# A nanobody against SigV, one change at a time

The target is the RNA polymerase sigma factor SigV from Bacillota.

Target sequence: MKQDIYDLTVAYILENQEKCYRLAYSYVQDRDSALDVVQNSICQALEKCWGLRNPAAMKTWFYRIVVNEALQYLRKNKKEISTEPSEIREEPYQEYGFEKADMDSNEVYEEIQKLPEDMKTVIILRFYEELSLQEISEVTKTNLSTVKSRLYAALKKLQKGLEEINYEKA

Starting nanobody, numbered sequentially along the chain: EVQLVESGGGLVQPGGSLTLSCAASGSISNIYNMAWYRQAPGKKRELVAGISLGGTTYYADSVKGRFTISRDNAKNSVYLQMNSLRAEDTAVYYCAVSTGYDPDDEHWGQGTLVTVSS

The two are predicted to dock like this:
């Protein structure tokens, strides 16, 4: 039974190495840094897999390891915007105007890096990893309503930042 | 605290079908993972099927193609549809839910008996 979970973890990692790298890269924006995060994440996953009783949770469990390792890497090796939760008015989730393709520009990437950790994570998981809101709730151990509020607040900050760039160019 | 109530067990003939249900209630706001386990007399409890909050499923090899797990997140409920039942499926079936990835985050029901017999 525990041997089965180790084999499942190895198989999952082997099948998903490119996704793991992409996720790490979304945070650190550098190949060597992303490879370090990936290596650390794999080591953590293999050390911790004995505590994973339900294999159905494999995906979100591994995403959580990668996100935590990436954020830890940023805290050690790059200055970050505050980890304190931003004060956010509760507003209902609304349809956003961004498409996935819009999230690939250099300007958008730079604005994402300015976001607080909690907002950055929700944006990356939602738009680059295409996780459902339920999956994001699971990865971040954050209730669904808070995930929705963070996503909305993050999109508003991105829109404001991009509008300021356009204004400055004018 | 979290309370789990299983239902749907009973006596069924080989080849028959049953649907198990489990509803979670109490003070827990986030239930991430839900699962069905079973324990036959004299055997260790084994994982039968699991389902994540996002809908990813896992099945033991012994039940693949015969059993289907599903969940209703609005009701904090998990279901196990059991088809093509065999004598080997006779066991007490337990619902389990988790709020995290540690053993202390698991909550268990009292079990419901499934008997597959002519």
């Amino acid at each position: 039974m525990k041997q089965d979970i180790y084999d499942l973890t190895v198989a999952y990692i082997l099948e998903n190495q490119e996704k793991c790298y992409r996720l790490a890269y979304s945070y650190v924006q550098d190949r060597d840094s992303a490879l370090d995060v990936v290596q650390n994440s794999i080591c953590q996953a293999l050390e911790k897999c004995w505590g994973l009783r339900n294999p159905a949770a494999m995906k979100t469990w591994f995403y959580r390891i990668v996100v935590n390792e990436a954020l830890q890497y940023l805290r050690k090796n790059k200055k970050e915007i505050s980890t304190e939760p931003s004060e956010i008015r509760e507003e209902p989730y609304q349809e956003y105007g961004f498409e996935k393709a819009d999230m690939d520009s250099n300007e958008v990437y730079e604005e994402i890096q300015k976001l607080p950790e909690d907002m950055k994570t929700v944006i990356i998981l939602r738009f680059y990893e295409e996780l459902s809101l339920q999956e994001i709730s699971e990865v971040t151990k954050t209730n669904l309503s808070t995930v929705k509020s963070r996503l909305y607040a993050a999109l508003k900050k991105l829109q404001k930042g991009l509008e300021e760039i356009n204004y400055e160019k004018a | 605290e979290v309370q789990l109530v299983e239902s749907g067990g009973g006596l069924v003939q080989p080849g028959g079908s049953l649907t198990l249900s489990c509803a979670a209630s109490g003070s827990i706001s986030n239930i991430y993972n839900m699962a069905w386990y079973r324990q036959a007399p004299g055997k260790k409890r084994e994982l039968v099927a699991g389902i994540s909050l996002g809908g990813t499923t896992y099945y033991a090899d012994s039940v693949k193609g015969r059993f289907t797990i599903s969940r209703d997140n609005a009701k904090n409920s998990v279901y196990l549809q059991m088809n093509s039942l065999r004598a080997e499926d006779t066991a007490v079936y337990y619902c389990a839910v988790s709020t995290g990835y540690d053993p202390d985050d698991e909550h268990w029901g009292q079990g419901t008996l499934v008997t597959v017999s002519s």

Every structure and outcome here is a computed prediction, and none comes from an experiment.

## CDR tyrosines and the end of CDR1

Y58H, in the nanobody's CDR2, is predicted to bind worse than the starting design, which stays the running best. Y58 rests against target P55 and A56, whereas the histidine variant cannot be placed reliably. Aromatic rings often stack well on proline, and the smaller, more polar histidine may cover this loop less well.

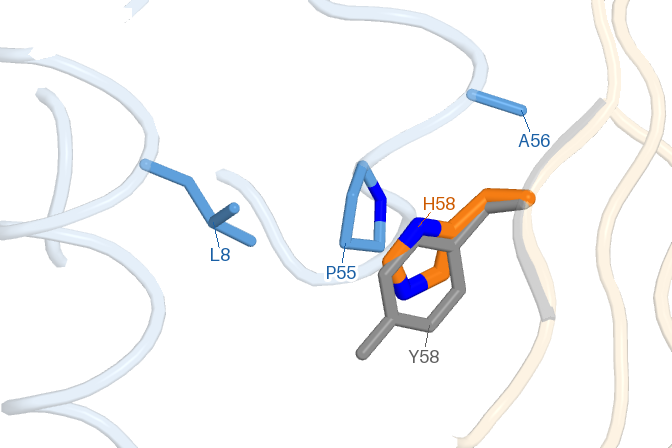
Y58H laid onto the earlier pose, with the old side chain gray, the new one orange, and target L8, P55 and A56 blue. Dashes in these pictures mark polar contacts in a single prediction; some don't hold up in repeat predictions, and the text doesn't count them.

Y32D, in CDR1, is expected to hurt and is not kept. Y32 lies against target E138 and K141, and with aspartate the binding mode becomes uncertain. Losing the ring and bringing a negative charge near E138 are both plausible costs.

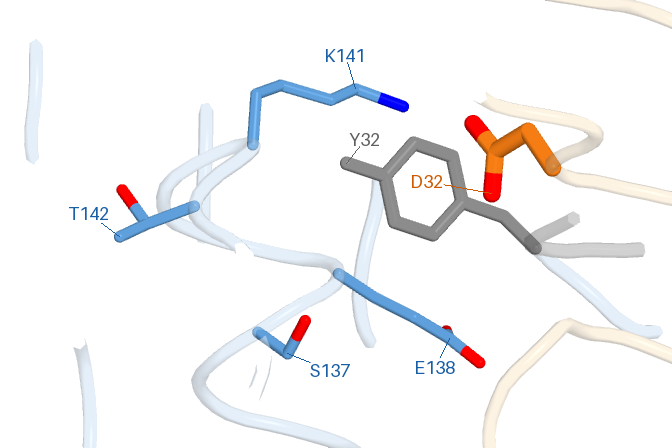
Y32D beside target S137, E138, K141 and T142.

With A35Y, also in CDR1, the modelled interface deteriorates, so alanine stays. A35 only grazes target N54, and the variant has no dependable placement. There may be too little room for a ring, either at the interface or within the nanobody.

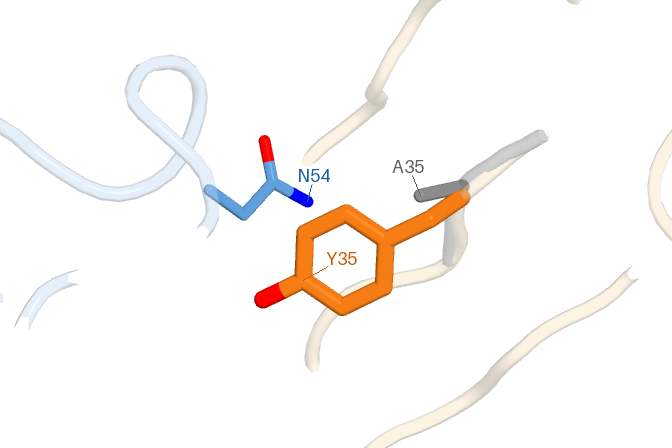
A35Y overlaid on the earlier pose, near target N54.

Y101I, in CDR3, is predicted to bind more weakly and is dropped. Y101 hydrogen-bonds to target T60 and leans on W61 and R64. The variant's contacts are uncertain, but isoleucine has neither a hydroxyl for that bond nor a flat face for those neighbours, which may explain the loss.

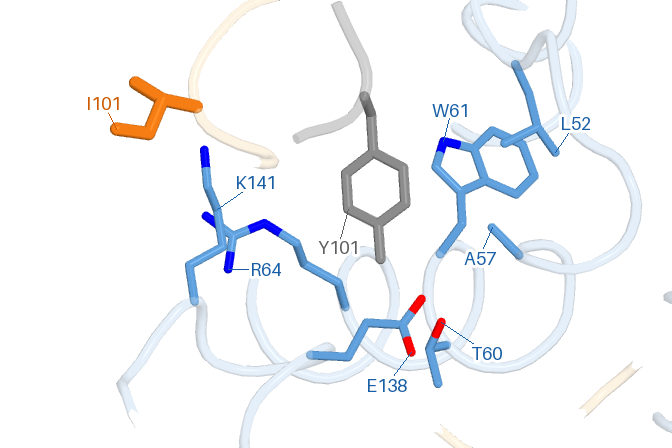
Y101I on the earlier pose, with target residues including T60, W61 and R64.

## CDR2 between the N54 loop and E138

I51V is expected to hurt, and isoleucine is retained. I51 makes only glancing contact with target N54 and A56, and the valine variant settles into no clear pose. Such light contacts do not explain the result.

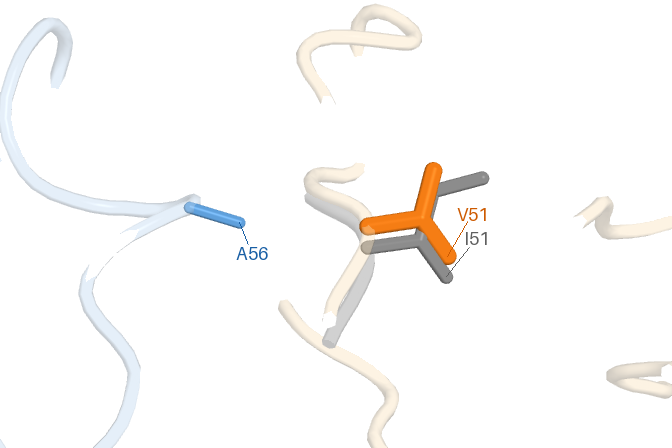
I51V next to target A56.

Y58I is predicted to bind worse and is set aside. The tyrosine's packing against target P55 and A56 gives way to an uncertain arrangement. Taken with the histidine variant, this suggests that neither a small ring nor a hydrophobic side chain alone replaces tyrosine.

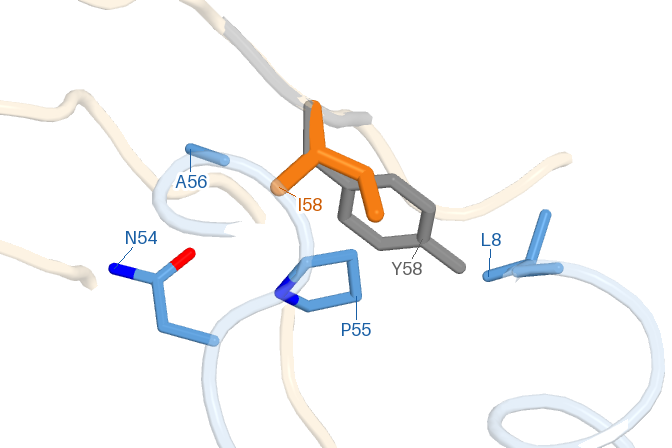
Y58I superimposed on the earlier pose, with target L8, N54, P55 and A56.

The modelled interface deteriorates with L53P, so leucine stays. L53 touches target E138 and forms a backbone hydrogen bond with it, while the proline variant cannot be positioned with confidence. Proline lacks an amide hydrogen and restricts the backbone, either of which could disturb this contact.

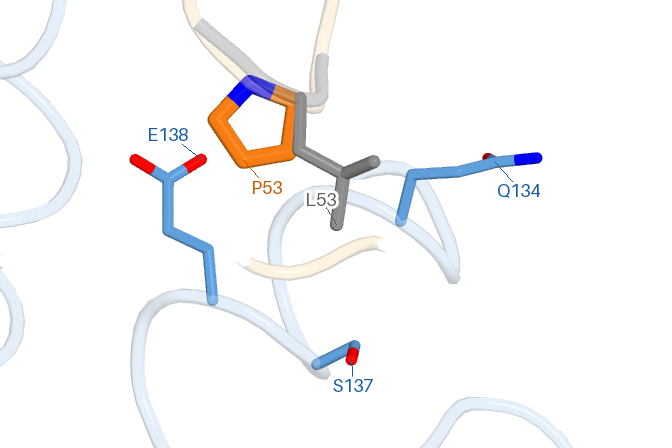
L53P on the earlier pose, facing target Q134, S137 and E138.

S52I is predicted to bind more weakly and is discarded. S52 brushes target A56 and E138, and no trustworthy pose emerges with isoleucine. A bulky, branched side chain may fit poorly between these two parts of the target.

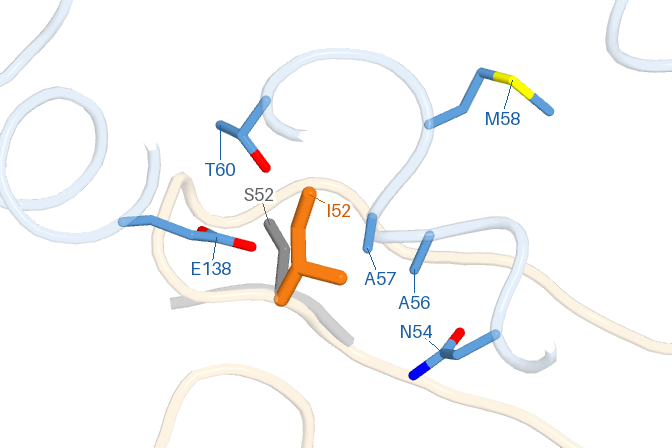
S52I overlaid on the earlier pose, with target residues including A56, A57 and E138.

G50Q is expected to hurt, and glycine remains. G50 sits just within reach of target N54 and A56, but the variant's placement is unclear. The absence of a side chain may be what lets this target loop approach.

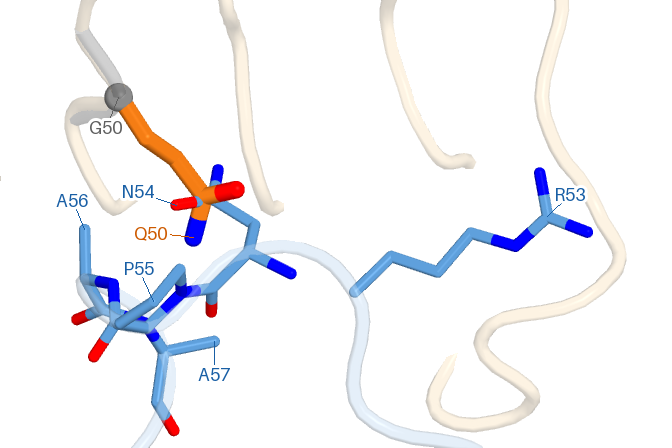
G50Q laid onto the earlier pose, beside target R53 to A57.

G50L is also predicted to bind worse, leaving the starting design as the running best. The light contacts with target N54 and A56 again give way to an unreliable pose. Since polar and hydrophobic replacements both fare worse, size or backbone geometry is a likelier cause than polarity.

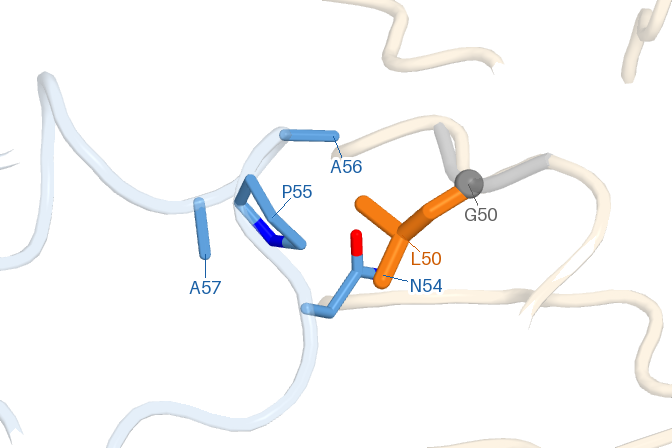
G50L laid onto the earlier pose, beside target N54 to A57.

## CDR3 near R53

P103D is predicted to bind better and becomes the running best. P103 lies against target R53, whereas D103 only skims target G51. An acidic residue may suit the neighbourhood of the positive R53, or removing proline may let CDR3 relax, but the contacts establish neither explanation.

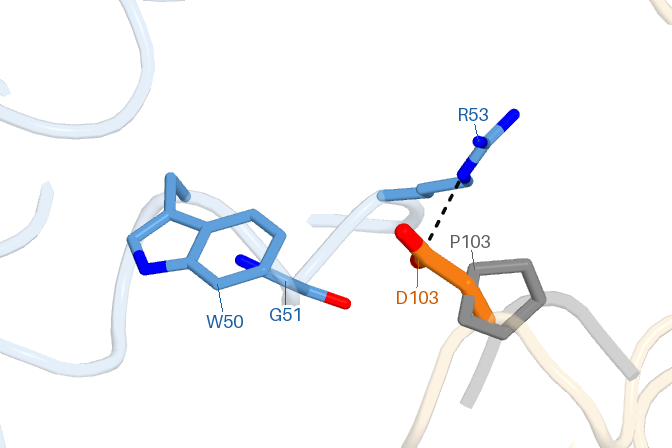
P103D with target W50, G51 and R53.

Adding S98E leaves predicted binding about the same, so it is not carried forward. S98 has no consistent target contact, and E98 only just reaches target R53 and N54. Elsewhere, nanobody N33 gains packing against target N54, while nanobody Y32 loses it against target K141. Simply placing another acid near R53 seems insufficient.

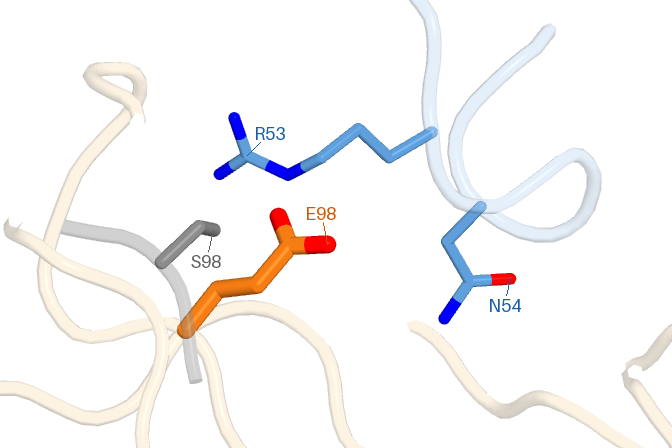
S98E near target R53 and N54.

## Nanobody residues facing N54 to A56

Y58T is predicted to bind far more weakly than the P103D design, which remains the running best. Where tyrosine covers target P55 and A56, threonine leaves the complex without a reliable pose. All three replacements at this position are consistent with a need for a broad aromatic surface.

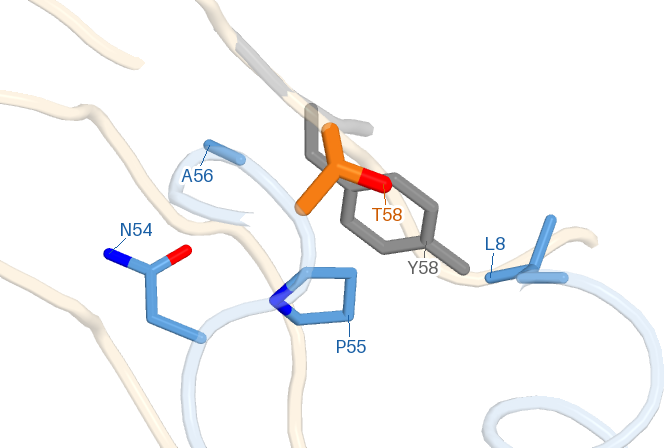
Y58T with target L8, N54, P55 and A56.

With M34G, in CDR1, the modelled interface improves, and the running best becomes M34G+P103D. Methionine and glycine both make a backbone hydrogen bond to target N54, so that bond does not need the side chain. Nanobody S52 now packs against target A56, and nanobody D102 forms a salt bridge with target K141, which loses its contact with nanobody Y32. Removing bulk may allow the neighbouring loops to settle differently.

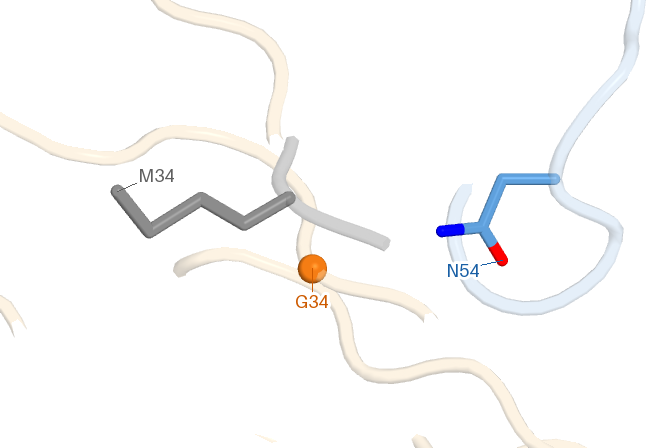
M34G beside target N54.

## CDR2 beside the Q134 to E138 helix and A56

L53S is predicted to bind more tightly, making M34G+L53S+P103D the running best. In the preceding design, L53 merely rests against target E138, while serine hydrogen-bonds to it. A small hydroxyl-bearing residue is plausibly a better partner for a carboxylate than leucine is.

The contacts also change beyond this position. Nanobody N30 and Y32 gain packing against target Q134, and nanobody I31 gains a backbone hydrogen bond to it. In exchange, the backbone bond from nanobody G54 to target E138 disappears, as does the salt bridge from nanobody D102 to target K141.

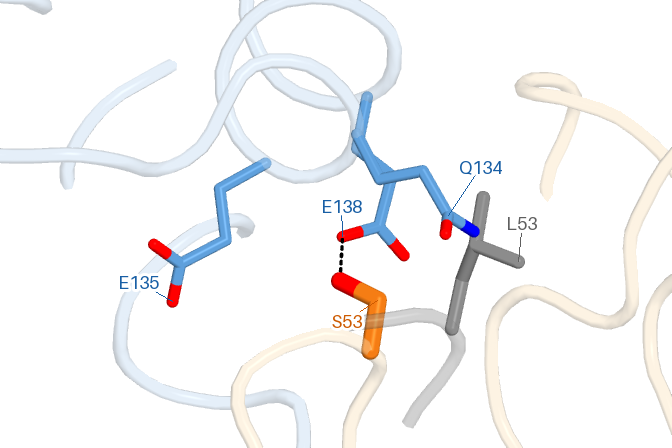
L53S facing target Q134, E135 and E138.

S53H is expected to hurt greatly, so serine is kept. Histidine lies against target Q134 and E138 but loses serine's hydrogen bond, and nanobody N30, I31 and Y32 all lose their contacts with Q134. The G54 bond and D102 salt bridge return, and nanobody D103 gains a hydrogen bond to the backbone of target R53, yet these do not compensate. Like leucine, histidine may be too large to let CDR1 reach the helix.

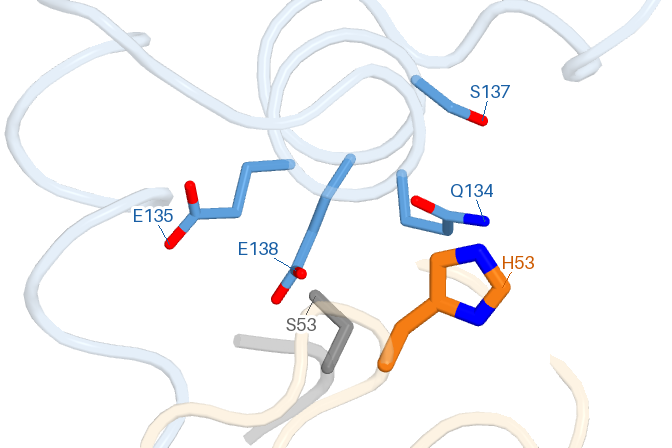
S53H with target Q134, E135, S137 and E138.

S52T is predicted to bind far worse and is not adopted. Serine contacts target A56, and threonine reaches A57 as well. Nanobody S53 gains a hydrogen bond to target Q134, and the G54 bond and D102 salt bridge reappear, but N30, I31 and Y32 again come away from Q134. One extra methyl group may be enough to shift the nanobody, in keeping with the poor result for the branched isoleucine here.

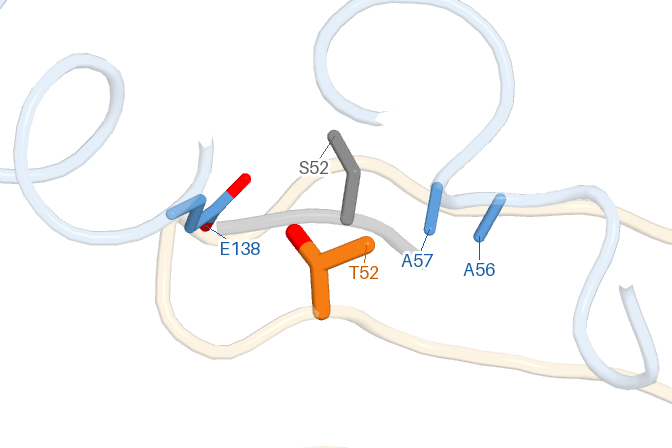
S52T with target A56, A57 and E138.

## The whole interface

The best design overall is M34G+L53S+P103D. It is predicted to bind far better than the starting nanobody, with moderate confidence in the modelled interface.

Final sequence: EVQLVESGGGLVQPGGSLTLSCAASGSISNIYNGAWYRQAPGKKRELVAGISSGGTTYYADSVKGRFTISRDNAKNSVYLQMNSLRAEDTAVYYCAVSTGYDDDDEHWGQGTLVTVSS

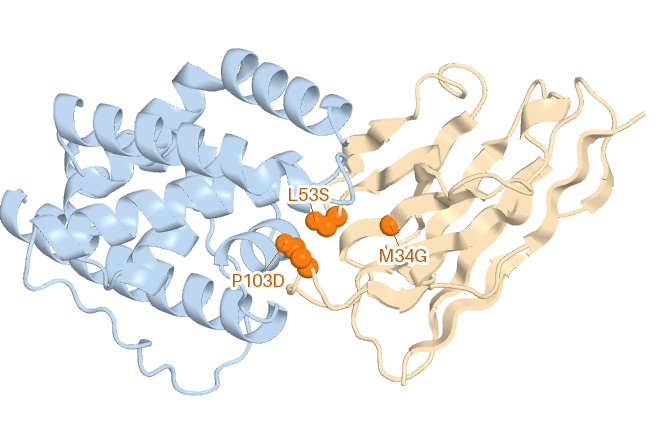
The final complex, with the target pale blue, the nanobody pale orange, and the side chains that differ from the start as orange spheres.

The predictions favor a binder that spans two patches of SigV. At the target loop from R53 to A56, they favor a broad aromatic side chain at nanobody position 58, where tyrosine covers target L8, P55 and A56. Framework L47 also rests on P55, and nanobody E106 forms a salt bridge with R53, though neither is varied here. Glycine is preferred to methionine at 34 and aspartate to proline at 103, and in the final model these make backbone hydrogen bonds to target N54 and R53, respectively.

At the target helix from Q134 to E138, the predictions favor a small hydrogen-bonding residue at nanobody position 53, with CDR1 lying close alongside. Nanobody S53 and N33 bond to E138, N30 and I31 engage Q134, and Y32 lies along the helix and bonds to S137. Tyrosine is also preferred to isoleucine at nanobody position 101. That comparison comes from the starting design, however, and in the final model Y101 has different partners, target K141, T142 and N143.

The predictions disfavor added bulk at nanobody positions 35, 50 and 52, proline or a large side chain at 53, valine at 51, and the smaller replacements tried for the interface tyrosines. They also caution against judging a change by its new bonds alone: both variants that regain the salt bridge to target K141 while losing CDR1's hold on Q134 are predicted to bind far worse.